# Mutating an antibody Fv against a bacterial carrier domain-containing protein

The target is a bacterial carrier domain-containing protein: MITERLKKVILGELNLDDYYFQDSTTANLVPGWDSLKHIAILASIEKEYGIRFKSLEVIRLKNLGQLQELVARKVEEESERKGE

The starting binder, with VH and VL each numbered sequentially: VH: EVQLLESGGGLVQPGGSLRLSCAASGFTIRSYVMSWVRQAPGKGLEWVSSINDGNGDTYYADSVKGRFTISRDNSKNTLYLQMNSLRAEDTAVYYCARIIVFKKGQKSGTDVWGQGTTVTVSS VL: QAVLTQPASLSASPGASASLTCTLRSGISVGDVSIYWYQQKPGSPPQYLLRYYSDSRKQQGSGVPSRFSGSKDASANAGILLISGLQSEDEADYYCMIRVEIALVFGGGTKLTVL

This is the structural model for those sequences.
Amino acid sequence: MITERLKKVILGELNLDDYYFQDSTTANLVPGWDSLKHIAILASIEKEYGIRFKSLEVIRLKNLGQLQELVARKVEEESERKGE
Amino acid sequence: EVQLLESGGGLVQPGGSLRLSCAASGFTIRSYVMSWVRQAPGKGLEWVSSINDGNGDTYYADSVKGRFTISRDNSKNTLYLQMNSLRAEDTAVYYCARIIVFKKGQKSGTDVWGQGTTVTVSS
Amino acid sequence: QAVLTQPASLSASPGASASLTCTLRSGISVGDVSIYWYQQKPGSPPQYLLRYYSDSRKQQGSGVPSRFSGSKDASANAGILLISGLQSEDEADYYCMIRVEIALVFGGGTKLTVL
């Protein structure tokens, strides 16, 4: 389930007021989401959540549902690292 | 002045083919999601197909998938709908449209629709 | 089942208000989507009226009178188009629409008669 927080980051980078996302949504289904915006969107997600993506993780993403799962995993990993 | 003008409608037999054109002026179609929407006589609006801005990925309603092809010629600023294997239920007025997608902070706006072109599929 | 359901017809008197509903099927929450409303008169293409997502996220169409407004009824899972101060010129077909990714999903339309 894609969260409102993640939706807001994506819509902000695309300068869209609203767009209905589903877990199966791919980037090419979203207006303005080209390869340059893809890079900018991922960077904005990293900044918003305080996380870093590995290139292989990004390449394997197929849809927004998987992106949300990756974000959740990276946030948990970062929380565990700081708790140490 | 932003305008869309459809052409290419007509009478065709079942199983036949027809190509619709939509000439755009006042804006660059490559920069927008462009859509075909149809309306059968006395019926409601039905989305047919869209082509995405930029990369030009194409999408179709299930009722036309595999039979219709949306495309554009950016140098002519023209949208197309190639319709193959036509059926009686494809009889409709076909509208070309740029449906509004609101930007952040945008307070108002409007769609751009053509006047439509009529396709009649009849034996 | 149909994604969007609208009553086929509605009648109201001049000067009264009409409340047109657009009900989403189970599985799509009205709170998650923008509801777009269109007016269509015979022989003409549809005209965009307004979009409603929430009171802070809505847009009136250019030149559309303020007596046209949108809202949602969450308990009914429905978008609502309210037309107040009905005039004879408001007699038309009205469609709701939602965007699902790039696809557009229209309701079946409501014929509004002003008697």

All structures and binding outcomes here are computed predictions, not measurements.

## VH: D to T at position 53

The starting design, our first incumbent, has no reliable binding pose, so the contacts of D53 in CDR-H2 are unknown. Mutation to T likely makes the binder neither tighter nor looser. The mutant also lacks a reliable pose, and D53 stays.

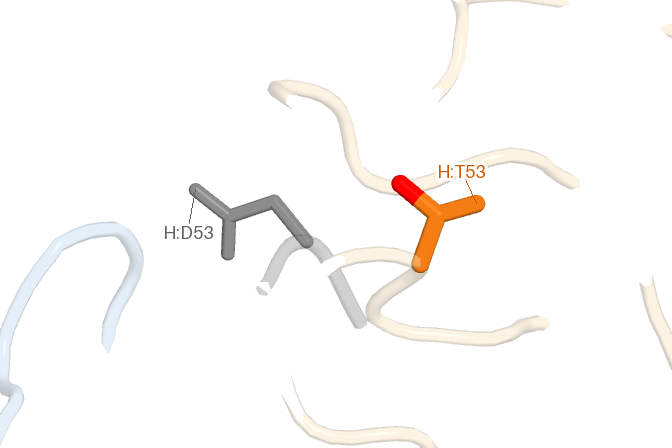
VH D to T at position 53, old binder overlaid on the new pose, with the old side chain gray, the new one orange and no target residue (otherwise blue) near enough to draw. The close-ups each come from a single predicted structure, whose polar contacts are dashed; some don't hold up in repeat predictions, and the text doesn't count them.

## VH: K to I at position 103

This mutation replaces a positive charge in CDR-H3, its partners unknown, with a branched hydrocarbon. It is predicted to hurt binding. No dependable structure explains why, and K103 is kept.

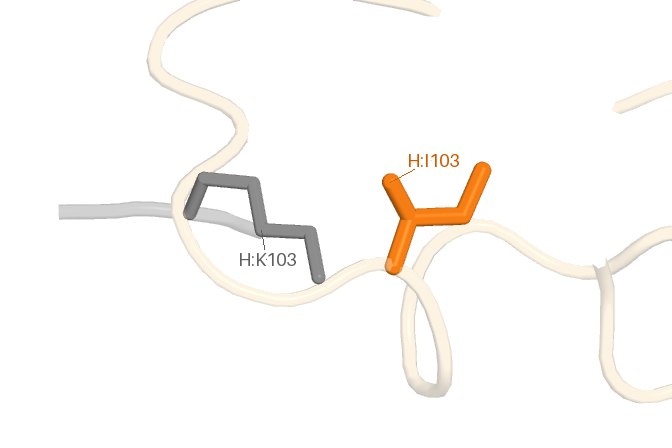
VH K to I at position 103, old binder overlaid on the new pose, with no target residue in range.

## VL: R to V at position 99

R99 in CDR-L3, also without assignable contacts, becomes a short, nonpolar V. The mutant underperforms the incumbent in predicted binding. Its pose is too uncertain to supply a reason, and R99 remains.

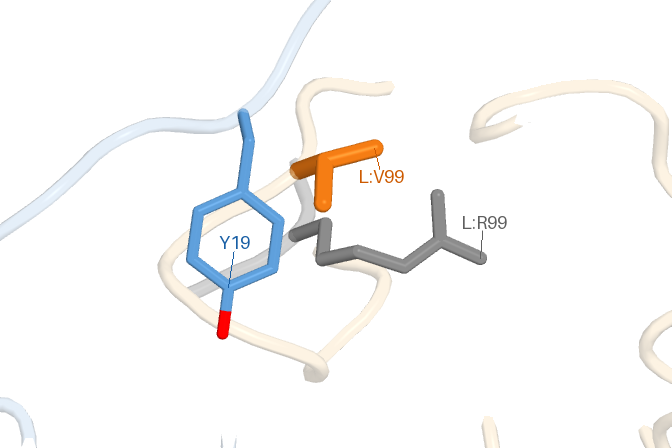
VL R to V at position 99, with target Y19.

## VL: R to L at position 51

Hydrophobic L replaces the framework residue R51, whose partners are unresolved. The mutation likely gives a looser binder. Losing a positive charge may matter, but there is no trustworthy pose to check, and R51 stays.

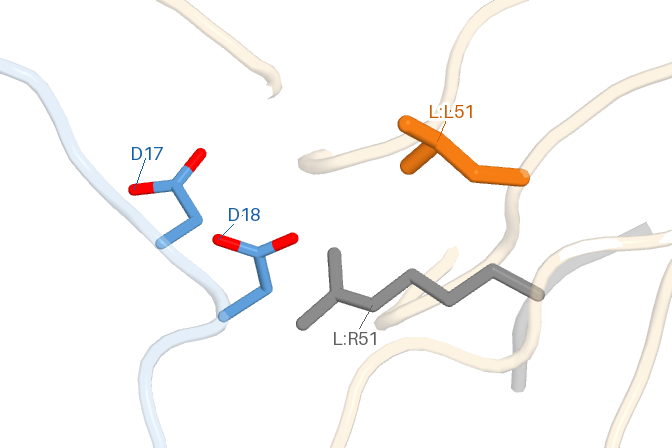
VL R to L at position 51, with target D17 and D18.

## VL: R to K at position 57

R57 in CDR-L2, likewise unplaced against the target, is exchanged for another positive residue. The mutation seems to help predicted binding, and this mutant becomes the incumbent.

The complex now has a credible pose, in which K57 rests against target D17 and hydrogen-bonds to its backbone. The compact amine of K may fit this acidic loop better than the broad guanidinium of R.

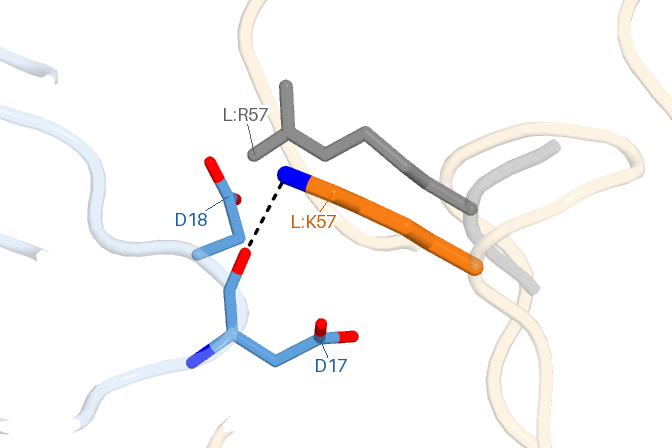
VL R to K at position 57, with target D17 and D18.

## VL: R to Q at position 51

In the new incumbent, R51 lies against target D17 and forms a salt bridge with it. With Q in its place, predicted binding falls far below the incumbent's.

The reliable pose disappears. Since both nonpolar L and polar Q fare worse than R, this position probably needs the charge and reach of R51, which is retained.

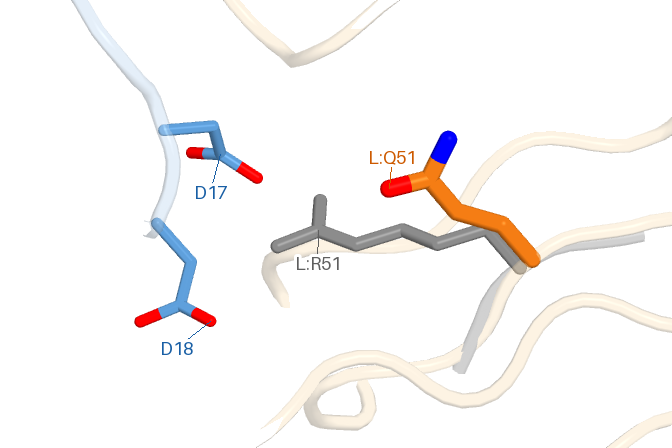
VL R to Q at position 51, mutant overlaid on the earlier pose, with target D17 and D18.

## VL: E to W at position 101

E101 in CDR-L3 hydrogen-bonds to target T25, touches T25 and L29, and uses its own backbone to hydrogen-bond to target Y19. Mutation to W is expected to make a far looser binder.

The mutant cannot be placed with confidence and is dropped. A rigid indole is probably too bulky for this partly polar site.

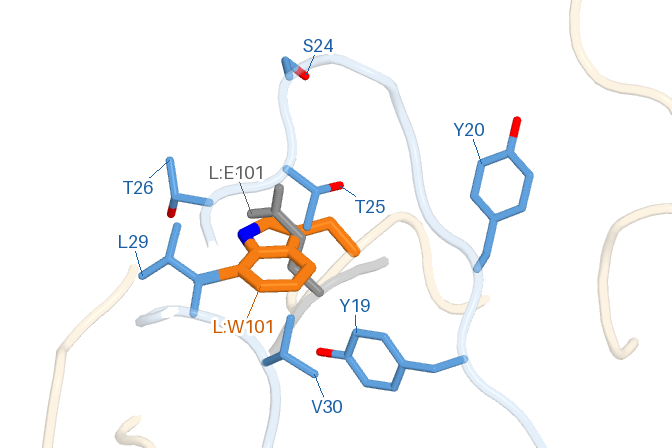
VL E to W at position 101, with target residues including Y19, T25 and L29.

## VH: D to R at position 53

D53 now sits against target P31 and hydrogen-bonds to the backbone of G32. Reversing its charge with R appears to hurt modelled binding, so D53 stays.

R53 touches only G32, without the hydrogen bond, and VH D57 stops packing against target N28. The long, positive side chain may displace CDR-H2 from the target loop.

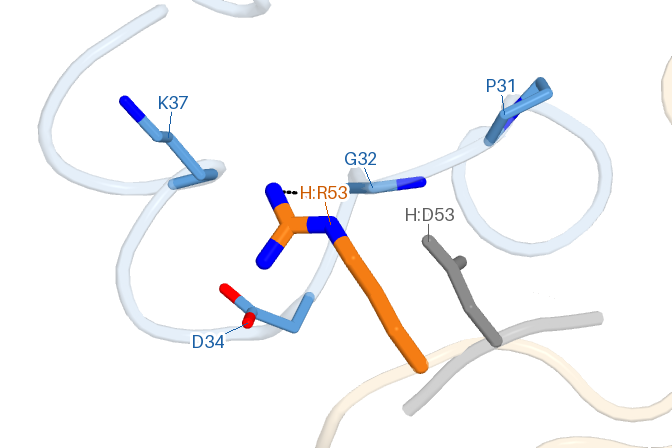
VH D to R at position 53, with target P31, G32, D34 and K37.

## VL: S to K at position 34

S34 in CDR-L1 hydrogen-bonds to target D18, and K would offer that acid an opposite charge. The mutant greatly underperforms the incumbent in computed binding.

No dependable pose remains, and S34 is kept. The site plausibly has room for a small hydroxyl but not a long side chain, however complementary its charge.

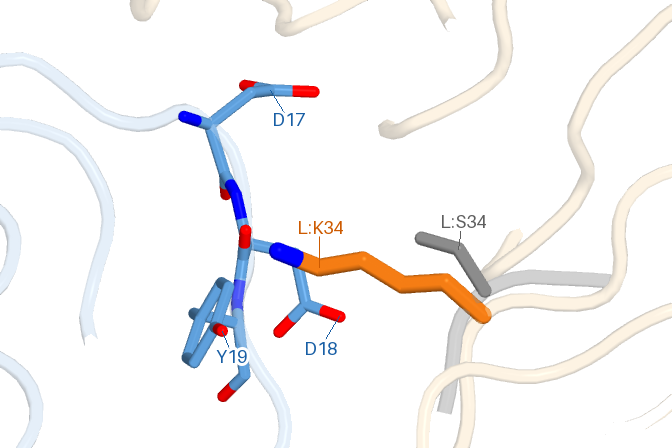
VL S to K at position 34, mutant overlaid on the earlier pose, with target D17, D18 and Y19.

## VL: Y to T at position 53

Y53 in CDR-L2 lies against target D18. Mutation to T likely makes a much looser binder, and Y53 stays.

The mutant's placement is uncertain. T keeps a hydroxyl, but probably cannot replace the reach and broad packing surface of the ring.

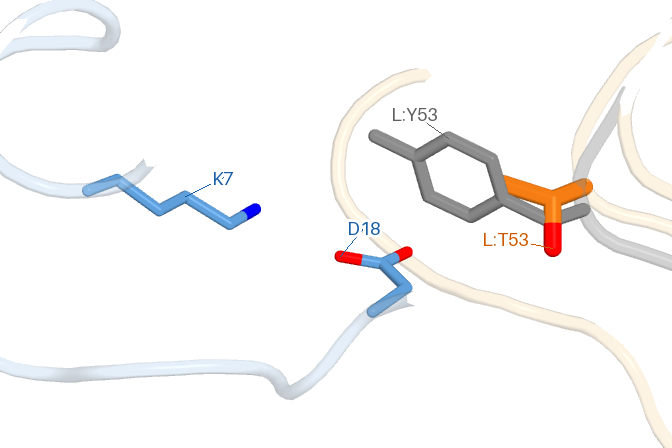
VL Y to T at position 53, with target K7 and D18.

## VH: D to A at position 57

D57 in CDR-H2 touches target N28 and hydrogen-bonds to it. Trimming it to A is predicted to help binding, so A57 joins VL K57 in the incumbent.

A57 still touches N28, but the hydrogen bond is gone, as is a contact between VH K103 and target N15. These losses do not explain the gain. One possibility is that stripping water from the carboxylate costs more than its hydrogen bond repays.

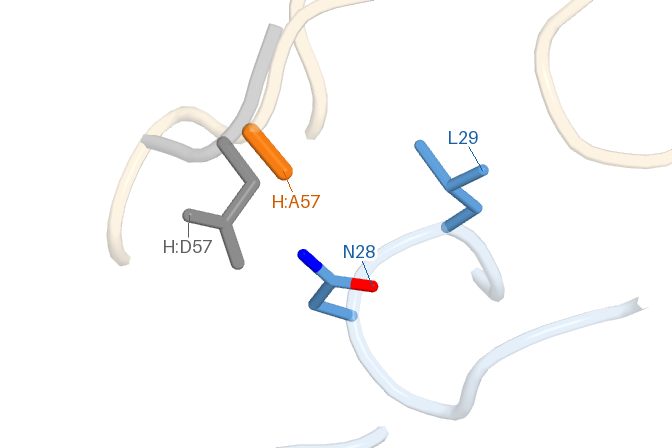
VH D to A at position 57, with target N28 and L29.

## VL: I to T at position 102

I102 in CDR-L3 nestles against target L29 and P31, while its backbone hydrogen-bonds to target Y19. The T mutant trails the incumbent badly in predicted binding.

It has no credible pose, and I102 remains. Both residues are beta-branched, but smaller, polar T presumably covers this hydrophobic patch poorly.

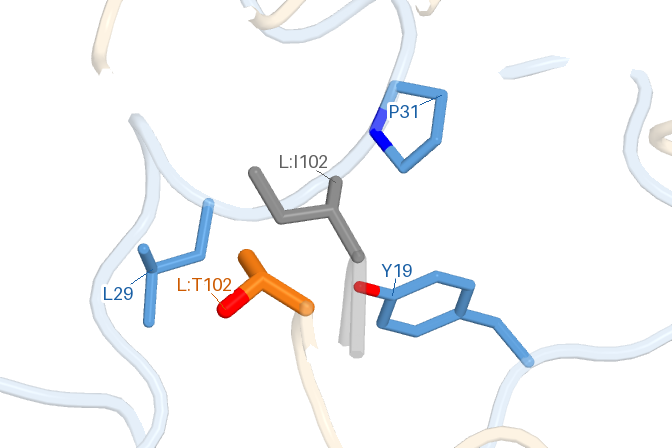
VL I to T at position 102, with target Y19, L29 and P31.

## VH: D to M at position 53

Flexible, nonpolar M replaces D53, which still contacts target P31 and the G32 backbone. The expected result is a far looser binder, so the incumbent stands.

M53 finds no consistent partner. VH V33 also loses target P31, and VH N52 loses its hydrogen bond to the backbone of target V30. D53 may therefore help hold its neighbors against the target.

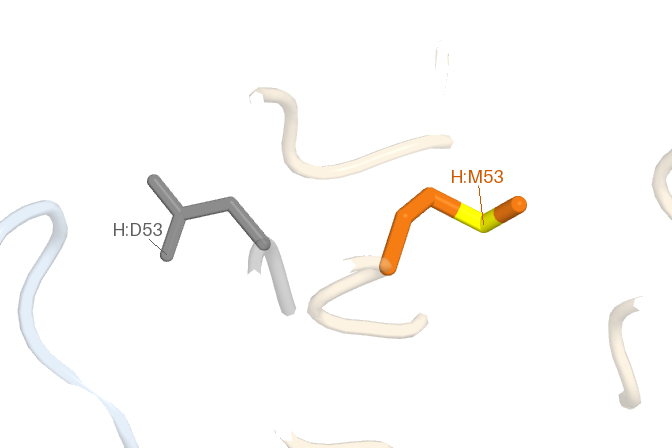
VH D to M at position 53, old binder overlaid on the new pose, with no target residue near enough to show.

## VL: E to N at position 101

E101, which contacts target Y19, T25 and L29, becomes a shorter, neutral N. This seems to help computed binding, and N101 is carried into the incumbent.

N101 keeps the same hydrogen bonds and packing partners, so contacts alone do not explain the improvement. A small amide may satisfy T25 without the cost of burying a charge or the bulk of W.

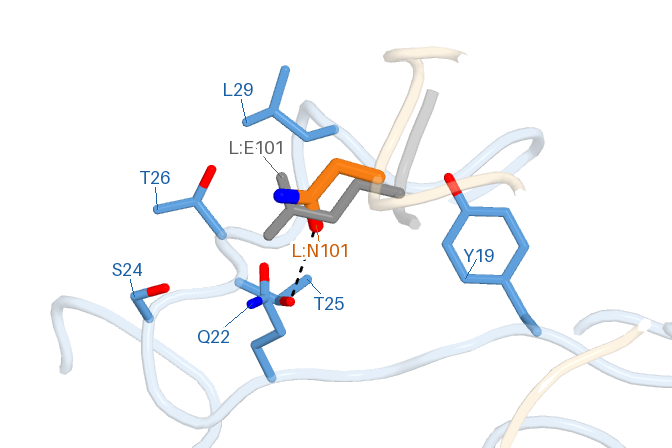
VL E to N at position 101, with target residues including Y19, T25 and L29.

## VH: D to Y at position 53

Aromatic Y replaces D53, the partner of target P31 and G32. The mutant underperforms the incumbent in modelled binding and is set aside.

Y53 touches both residues and keeps the hydrogen bond to the G32 backbone. VH Y59 gains contact with target L29, but VL R51 no longer packs against target D17. The ring may shift the target at the expense of VL. This fits the predicted penalties for the large R and M and the tolerance of small T, although T is judged without a reliable pose.

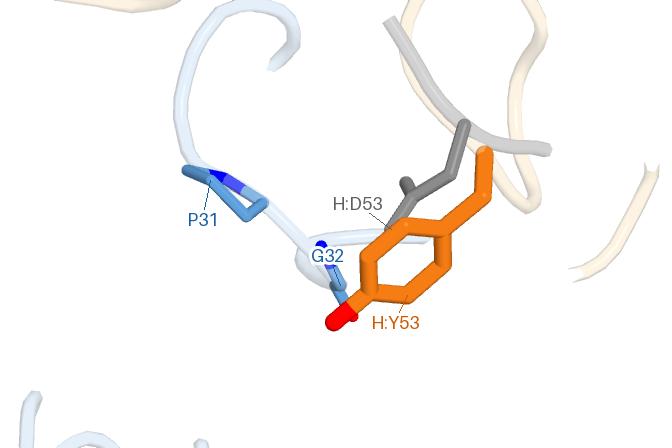
VH D to Y at position 53, with target P31 and G32.

## The final design

The best design combines VL R to K at position 57, VH D to A at position 57 and VL E to N at position 101. It ranks far above the start in predicted binding, and its interface is modelled with moderate confidence.

Its sequence: VH: EVQLLESGGGLVQPGGSLRLSCAASGFTIRSYVMSWVRQAPGKGLEWVSSINDGNGATYYADSVKGRFTISRDNSKNTLYLQMNSLRAEDTAVYYCARIIVFKKGQKSGTDVWGQGTTVTVSS VL: QAVLTQPASLSASPGASASLTCTLRSGISVGDVSIYWYQQKPGSPPQYLLRYYSDSKKQQGSGVPSRFSGSKDASANAGILLISGLQSEDEADYYCMIRVNIALVFGGGTKLTVL

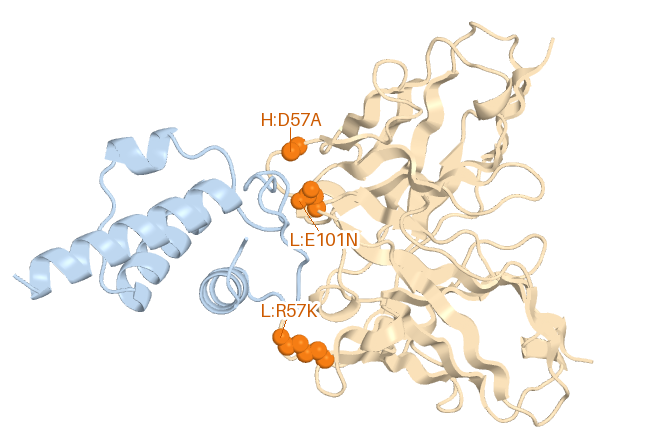
The final complex, target pale blue and binder pale orange, with side chains that differ from the start as orange spheres.

## What this target wants

The predictions favor positive VL R51 and K57 at target D17, with small, polar VL S34 and aromatic VL Y53 at D18. Nearby, VH F102 and K104 pair backbone to backbone with target D17 and N15, though their side chains are untested.

In CDR-L3, the models favor long, positive R99 against target Y19, compact, neutral N101 at T25 and hydrophobic I102 on L29. In CDR-H2, they favor small A57 beside target N28 and short, polar D53 at P31 and G32.

The predictions argue against adding bulk at VH 53, VL 34 or VL 101, shrinking VL Y53 or I102, and removing the charge of VL R51, VL R99 or VH K103. Matching a side chain's size and polarity to its site appears to matter more than adding contacts.